Side-chain swaps in a minibinder for an HD superfamily hydrolase

The target is a predicted HD superfamily hydrolase from Euryarchaeota.

Target sequence: MKVNPKFPWEREVIEFVRTEMSEVSPSHDFEHVKRVVGLCEFIRRKEGGDPEILRAAAWLHDIGRPAEERSGEDHAEVSAEIAEDLLPRVGFPSDKLGEVTHAIRAHRFSTGPEPQTLEAKILQDADNLDALGAMGIARCFCAVGERGTSLESGVEHFHEKLLRLPELMHTETARRLAEERRRRMVLFLEWLEKEWRMRS

Starting binder sequence: MSDEDFEADRAELRALKQDFEAALERARRDTGSDESRRESRREVLRAFRRYRALLRLMIIRYGDSDIAAELRALERIMS

Predicted complex (target, then binder):
Amino acid sequence: MKVNPKFPWEREVIEFVRTEMSEVSPSHDFEHVKRVVGLCEFIRRKEGGDPEILRAAAWLHDIGRPAEERSGEDHAEVSAEIAEDLLPRVGFPSDKLGEVTHAIRAHRFSTGPEPQTLEAKILQDADNLDALGAMGIARCFCAVGERGTSLESGVEHFHEKLLRLPELMHTETARRLAEERRRRMVLFLEWLEKEWRMRS
Amino acid sequence: MSDEDFEADRAELRALKQDFEAALERARRDTGSDESRRESRREVLRAFRRYRALLRLMIIRYGDSDIAAELRALERIMS
């Protein structure tokens, strides 16, 4: 998928993110970021929100992942720090910067602050949507391989978190898409369990 | 992008390099509690990221080979 820049500052931000994330694990790479930008735009067209705030937050929401992999720092906090430094340098509107950094900090569903703006809600929804459906299945087991854990641990993650996400969406648009994606995951798990028990 | 833009970015880059080197020195001299040493490390990482971010942006803007070499040298220090 190709995501074209819409704002003057955006080309430099896209290239910055592409180069900074060239070495991260496949489950949280630049392709994930591009999908989240696309999902954010899809949701925004139906729900509203400021596209400039949302796109800046979406492009930068995972930029702290390399630091997290190296040092164990919270990638949402590092991403917000990087965004706060970078965006003024590329001409991003200073009066919108706080809403960008809030959305980045709030994007972590499990550990972040409660999203207070429509843009933060859309970003969290979009990020969670990329963990669902066929894409979510693929990403989950990529992460299992990256961590050196078991296939069983991947299945446990479906039940502990992923299958619960549709009811936790902030927007109606995201909830409907998440329910559709969840149905695909449930079907996959039914097939996997049969094969696991050698019954089909 | 003009020579004036490049030289302005170079001046800021020198300041960020100085900030990073100062943070490293403070961390080396920190003989305090575990909490104090963790904060000193966080300061180094913040300064490192600001310095690296401008280097990266300048590579994108100018394509300068000396800036690219400086970034590689910085990453070796922090590896």
């Amino acid at each position: 998928m190709k995501v074209n820049p819409k704002f003057p500052w955006e080309r430099e931000v896209i290239e910055f993110v592409r180069t900074e994330m060239s070495e991260v694990s496949p489950s949280h790479d630049f392709e994930h970021v591009k999908r989240v930008v696309g999902l954010c735009e899809f949701i925004r067209r139906k729900e509203g929100g400021d596209p400039e705030i949302l796109r800046a937050a979406a492009w930068l929401h995972d930029i702290g992942r390399p630091a997290e992999e190296r040092s164990g720092e919270d990638h949402a906090e590092v991403s917000a720090e990087i965004a706060e430094d970078l965006l003024p340098r590329v001409g991003f509107p200073s009066d919108k910067l706080g809403e960008v950094t809030h959305a980045i900090r709030a994007h972590r569903f499990s550990t972040g602050p409660e999203p207070q703006t429509l843009e933060a809600k859309i970003l969290q929804d979009a990020d969670n949507l990329d963990a669902l459906g066929a894409m979510g299945i693929a990403r989950c087991f990529c992460a299992v391989g990256e961590r050196g854990t078991s296939l069983e641990s991947g299945v446990e993650h479906f039940h502990e978190k992923l299958l619960r996400l549709p009811e936790l969406m902030h927007t109606e648009t995201a909830r409907r898409l998440a329910e559709e994606r969840r149905r695909r995951m449930v079907l996959f798990l039914e097939w996997l369990e049969k094969e696991w028990r050698m019954r089909s | 992008m003009s020579d004036e833009d490049f030289e302005a970015d170079r001046a800021e880059l020198r300041a960020l390099k100085q900030d990073f080197e100062a943070a490293l020195e403070r961390a080396r001299r920190d003989t305090g509690s575990d909490e104090s040493r963790r904060e000193s490390r966080r300061e180094v990482l913040r300064a490192f990221r600001r310095y690296r971010a401008l280097l990266r942006l300048m590579i994108i803007r100018y394509g300068d080979s000396d800036i690219a070499a400086e970034l590689r040298a910085l990453e070796r220090i922090m590896s």

Structures and effects alike are computed, not measured, with each effect drawn from a comparison of modelled interfaces.

What happens when the starting binder takes L to H at position 45 and R to A at position 72? Prediction: binding is stronger. In the second helix, H45 only grazes the target's E73, as the leucine did, and position 72 in the third helix has no stable contact either way. The contacts don't explain the gain. This candidate becomes the reference, the design that new swaps are made on and compared with.

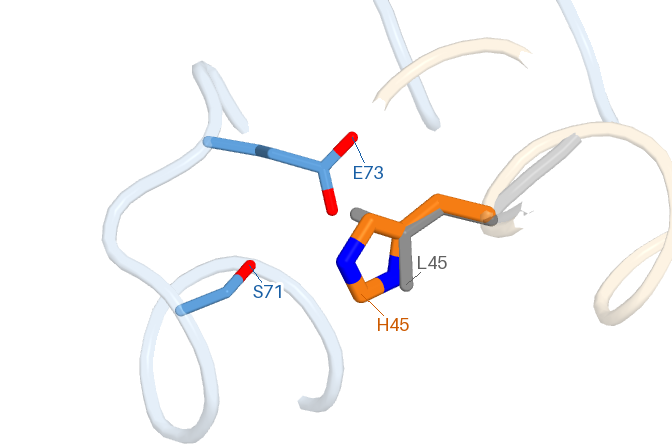
L to H at position 45 near target S71 and E73, with the old side chain in gray, the new one in orange and target residues in blue. Dashes in these pictures mark polar contacts in a single prediction; the description keeps to bonds found in a majority of the models.

How does the reference respond to R to N at position 50 and R to F at position 56? Prediction: the pair weakens binding. Both second-helix arginines lose salt bridges, R50 with the target's D85 and R56 with its E20. N50 still touches D85 and F56 still lies against the target's F16 and T19, but neutral side chains cannot replace the charge pairing. Neither swap is kept.

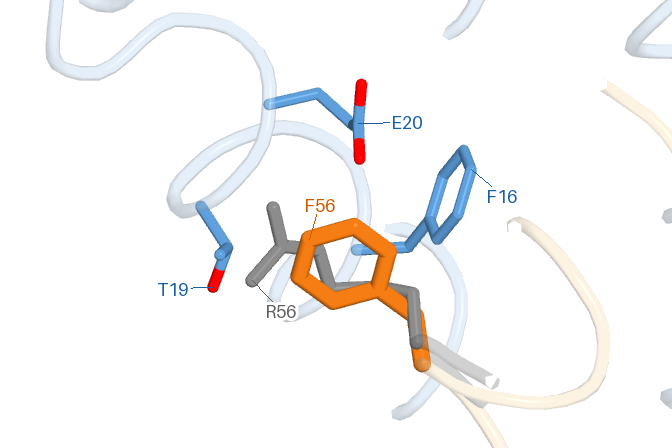
R to F at position 56, with target F16, T19 and E20.

What about R to Y at position 46 with R to I at position 61? Prediction: binding is far weaker, and the model cannot place the binder with confidence. In the reference, R46 leans on the target's E81. R61, further along the second helix, forms a salt bridge with the target's E12 and a hydrogen bond to the backbone of its R89. An isoleucine side chain can do neither, which may account for the loss.

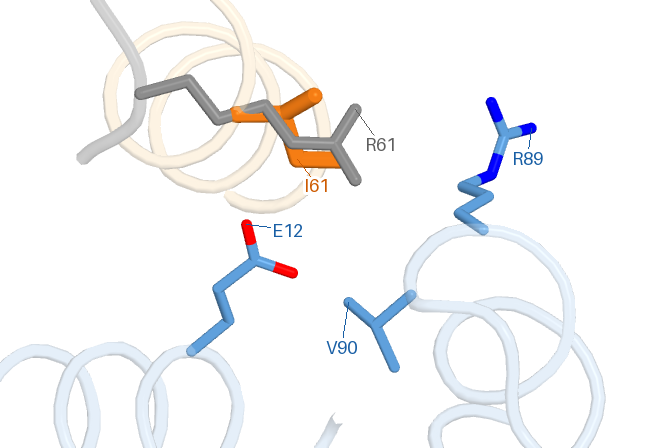
R to I at position 61, with target E12, R89 and V90.

What follows from H to M at position 45 and R to K at position 61? Prediction: this candidate greatly impairs binding. M45 loses the faint contact with the target's E73. K61 keeps the backbone hydrogen bond and still touches the target's E12, but the salt bridge is gone. Arginine's broad, forked tip may serve both partners better than lysine's single amine, though the two swaps cannot be separated.

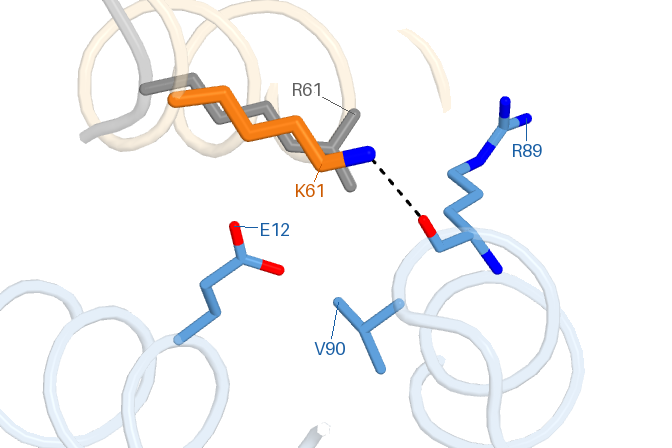
R to K at position 61, with target E12, R89 and V90.

What does E to R at position 12 do alone? Prediction: binding is weaker. The binder's E12, in the first helix, forms a salt bridge with the target's R89. The swap puts two positive charges close together, so attraction probably gives way to repulsion. The glutamate stays.

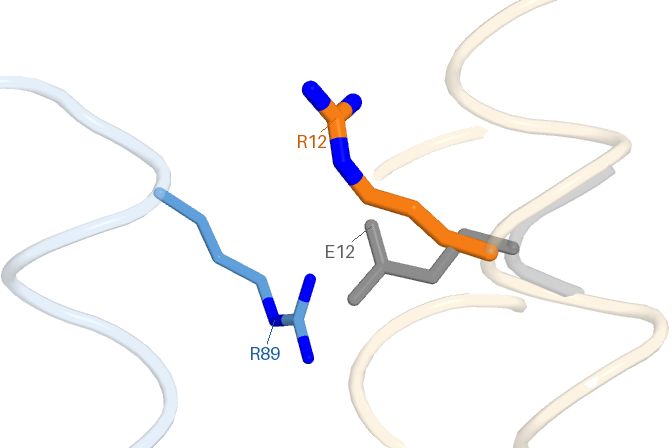
E to R at position 12, with target R89.

How do R to M at position 61 and M to A at position 78 fare? Prediction: they weaken binding sharply, leaving no reliable bound arrangement. M78, in the third helix, only brushes the target's R70 in the reference. The likelier cause is position 61, where methionine offers length but no charge for the target's E12.

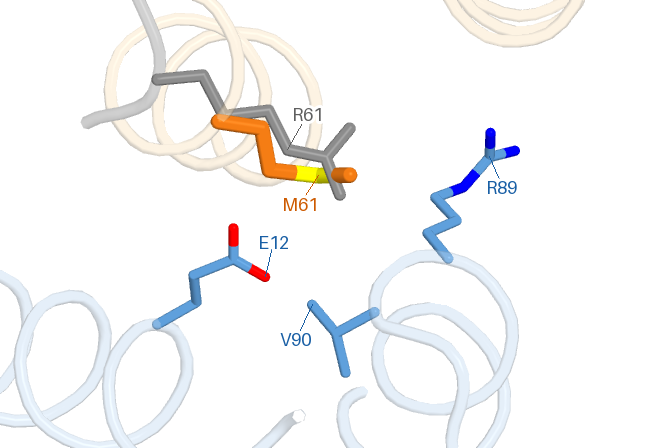
R to M at position 61, with target E12, R89 and V90.

What comes of E to K at position 12 and I to P at position 60? Prediction: binding is much weaker. K12 hardly reaches the target's R89, and the salt bridge disappears. I60 sits against the target's E15 and F16, whereas P60 holds no lasting contact. Proline also lacks the backbone NH that a helix needs, so it may distort the second helix just beside R61.

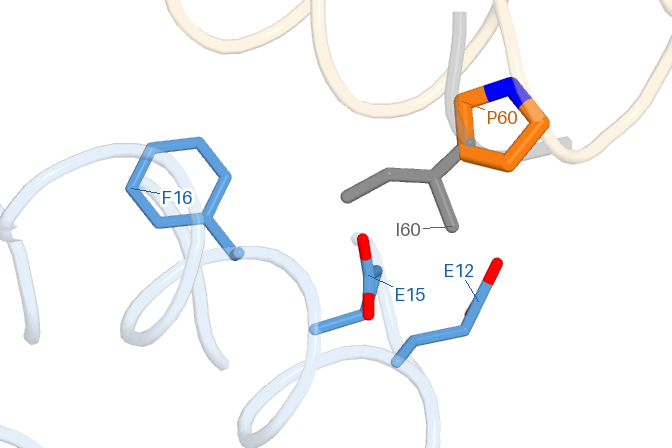
I to P at position 60, with target E12, E15 and F16.

What is the effect of A to L at position 53 with R to Y at position 61? Prediction: the combination impairs binding. Midway along the second helix, L53 extends alanine's contact with the target's F16 to D85 and L86. Y61 hydrogen bonds to the target's E12 but gives up the salt bridge and the backbone bond. The binder's L57 also slips off the target's E12 and V90, and these losses seem to outweigh the added packing.

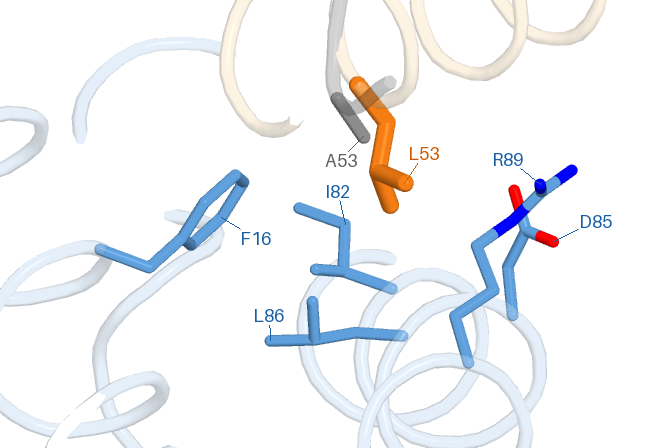
A to L at position 53, with target F16, I82, D85, L86 and R89.

Where do E to L at position 12 and I to M at position 60 leave the design? Prediction: binding weakens. Uncharged L12 cannot form the salt bridge with the target's R89. M60 keeps the target's E15 and F16 and also reaches its E12, but the binder's L57 and R61 stop nestling against that residue. Methionine may be displacing its neighbours, although the lost bridge alone could explain the result.

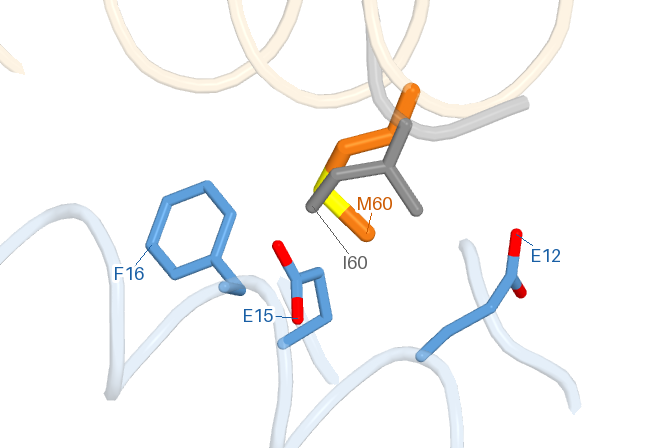
I to M at position 60, with target E12, E15 and F16.

What if the swaps are E to S at position 12 and L to R at position 54? Prediction: binding is severely impaired, and the binder's placement becomes uncertain. In the reference both positions face the target's R89, glutamate with an opposite charge and the second helix's leucine with a nonpolar surface. Removing the acid while adding a positive charge plausibly turns this patch repulsive.

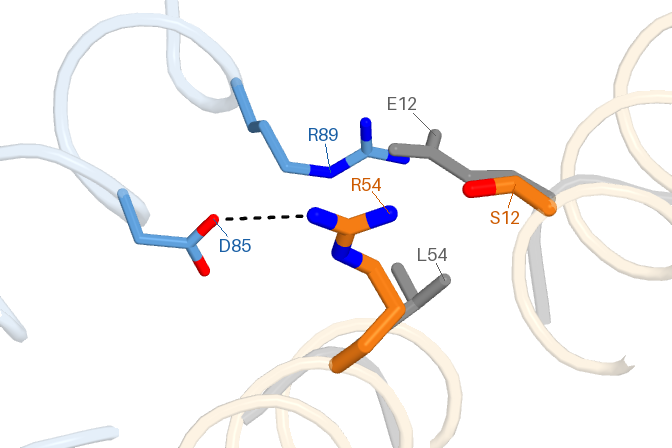
L to R at position 54 and E to S at position 12, with target D85 and R89.

How does R to K at position 50 compare? Prediction: binding is essentially unchanged. The salt bridge with the target's D85 fades to a glancing contact, while the binder's R56 settles against the target's E20. This bridge appears dispensable, at least while the positive charge remains, which hints that position 56 mattered more in the earlier pair. The reference keeps R50.

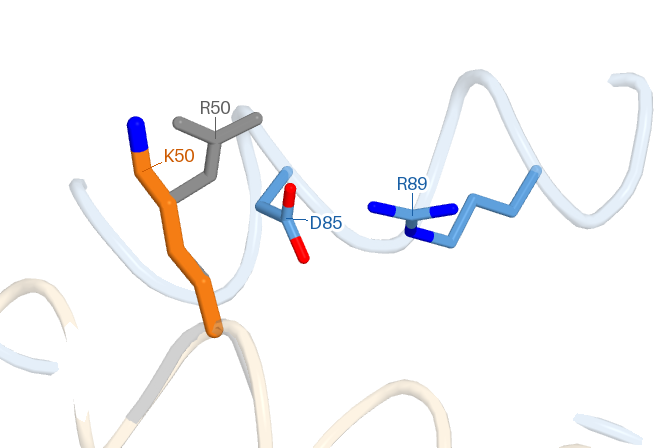
R to K at position 50, with target D85 and R89.

What does A to T at position 53 bring? Prediction: it improves binding. Threonine keeps alanine's contact with the target's F16 and adds L86, which the binder's L57 now touches too. A modestly larger side chain probably fills spare room by these hydrophobic residues while leaving L57's other contacts intact, as the candidate with L53 did not. T53 joins the reference.

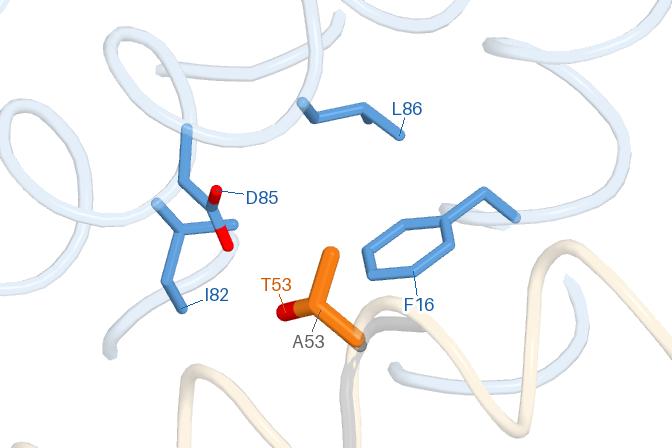
A to T at position 53, with target F16, I82, D85 and L86.

What results from E to L at position 12 and R to T at position 49? Prediction: binding is far weaker. R49, in the second helix, forms salt bridges with the target's E73 and E81 and lays its stem across V78 and I82. Short, neutral threonine retains only I82. L12 again forfeits the bridge to the target's R89, so charge pairing is lost at two separate sites.

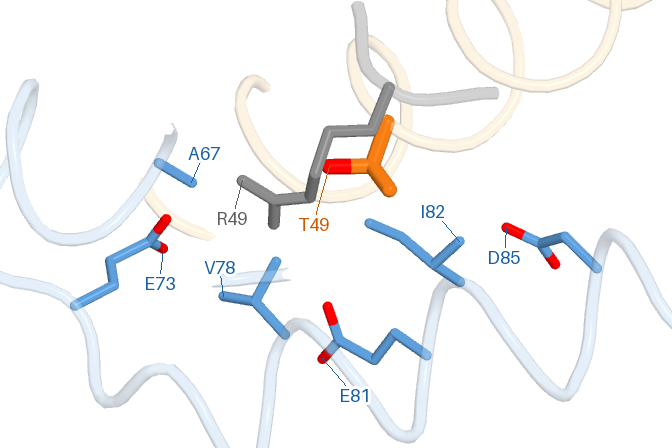
R to T at position 49, with target A67, E73, V78, E81, I82 and D85.

How about R to Y at position 49 and L to M at position 57? Prediction: together they impair binding. Y49 meets the target's A67 and V78 and hydrogen bonds to E73, as the binder's H45 now does, but both salt bridges vanish. M57 gains the target's F16 while letting go of R89 and V90. The new contacts apparently do not make up for the old.

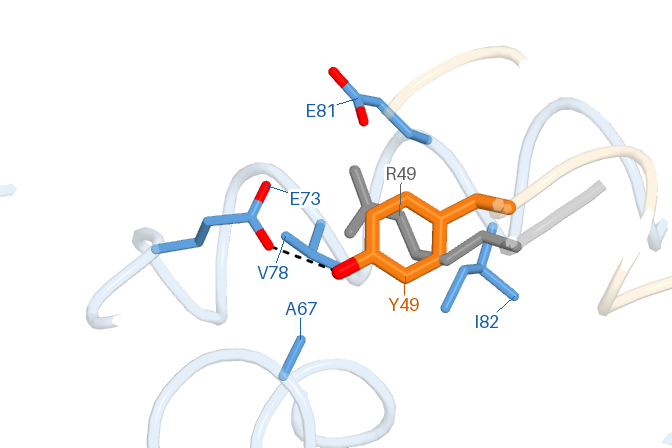
R to Y at position 49, with target A67, E73, V78, E81 and I82.

What does L to Q at position 57 do by itself? Prediction: it weakens binding greatly, and no trustworthy binding position emerges. In the reference, this second-helix leucine tucks among the target's E12, L86, R89 and V90. Glutamine is similar in size but polar, and burying its amide against L86 and V90 is likely costly.

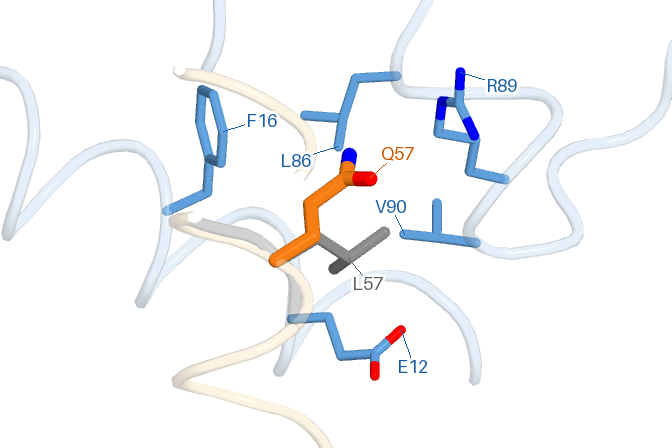
L to Q at position 57, with the variant laid onto the earlier design's pose beside target E12, F16, L86, R89 and V90.

What happens with M to Y at position 1 and R to L at position 42? Prediction: the pair strengthens binding. Neither old residue holds a steady contact. Now Y1, in the opening loop, hydrogen bonds to the target's E12, and L42, in the second helix, rests against its E73. The binder's F48 also meets the target's R70, and R56 draws against its E20. A wider interface may explain the gain, though neither swap can be credited alone. Both enter the reference.

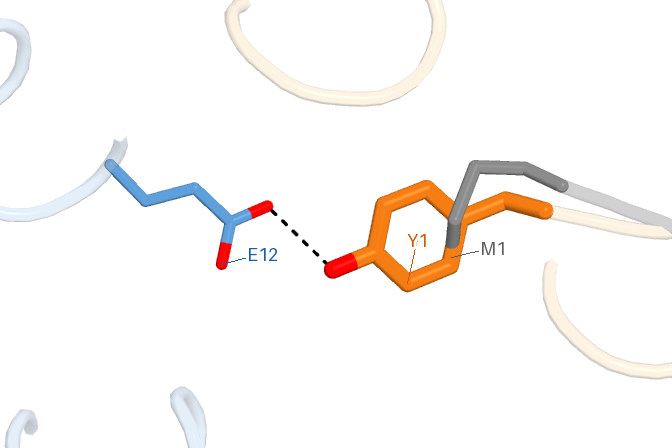
M to Y at position 1, with target E12.

How do A to V at position 11 and L to A at position 74 play out? Prediction: binding stays about the same. These first- and third-helix positions make no stable target contact before or after. The packing just gained by the binder's F48 and R56 drops away, suggesting that it contributes little. The reference stands.

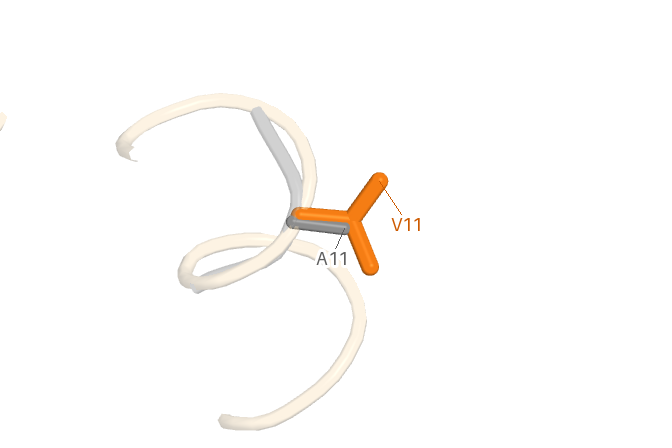
A to V at position 11, with no target residue close enough to draw.

What is the outcome of R to K at position 49 and L to V at position 54? Prediction: binding is much weaker. K49 keeps the target's E73 and V78 but loses E81 and I82, and the binder's H45 and F48 come away from the target's R70. V54 touches the target's R89 more than the leucine does in this reference, so suspicion falls on position 49, where lysine seems unable to span both acids.

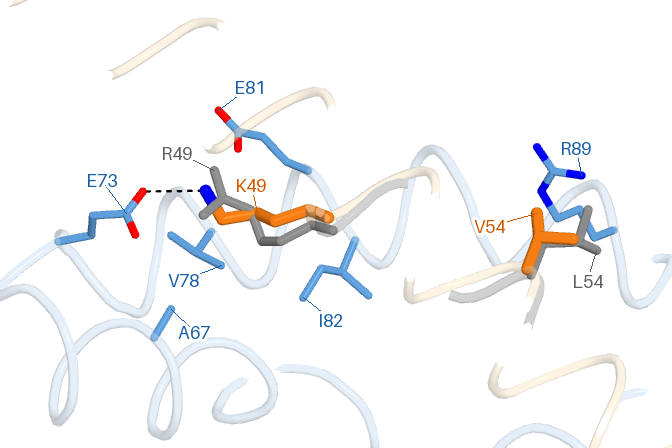
R to K at position 49 and L to V at position 54, with target A67, E73, V78, E81, I82 and R89.

The best design carries Y1, L42, H45, T53 and A72. Its modelled interface is confident, and its predicted binding is far stronger than the starting binder's.

Final binder sequence: YSDEDFEADRAELRALKQDFEAALERARRDTGSDESRRESRLEVHRAFRRYRTLLRLMIIRYGDSDIAAELAALERIMS

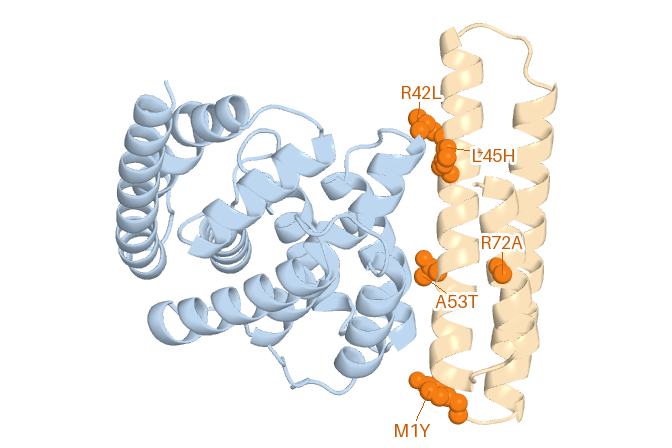
The whole final complex, with the target in pale blue, the binder in pale orange and side chains that differ from the start as orange spheres.

Against this target, the predictions favor a binder whose second helix sets nonpolar side chains among well-matched charges. Position 57 suits leucine, against the target's V90 and the stems of its E12 and R89. Position 53 suits a modest residue such as threonine beside the target's F16 and L86, and I60 covers its E15 and F16.

Around that centre, the predictions favor arginine at 49 for the target's E73 and E81, at 61 for its E12 and the R89 backbone, and at 56 for its E20, which the binder's R52 also pairs with. The evidence for 49, 56 and 61 comes from paired swaps, but every candidate replacing one of them has weaker predicted binding, even with lysine at 49 or 61. The binder's position 12 calls for glutamate opposite the target's R89. At the edges, Y1, L42 and H45 arrive in favorable pairs, while position 50 tolerates lysine.

The changes to avoid, on these predictions, are a polar residue at 57, a positive charge facing the target's R89, proline within the binding helix, and trading the key salt bridges for extra packing.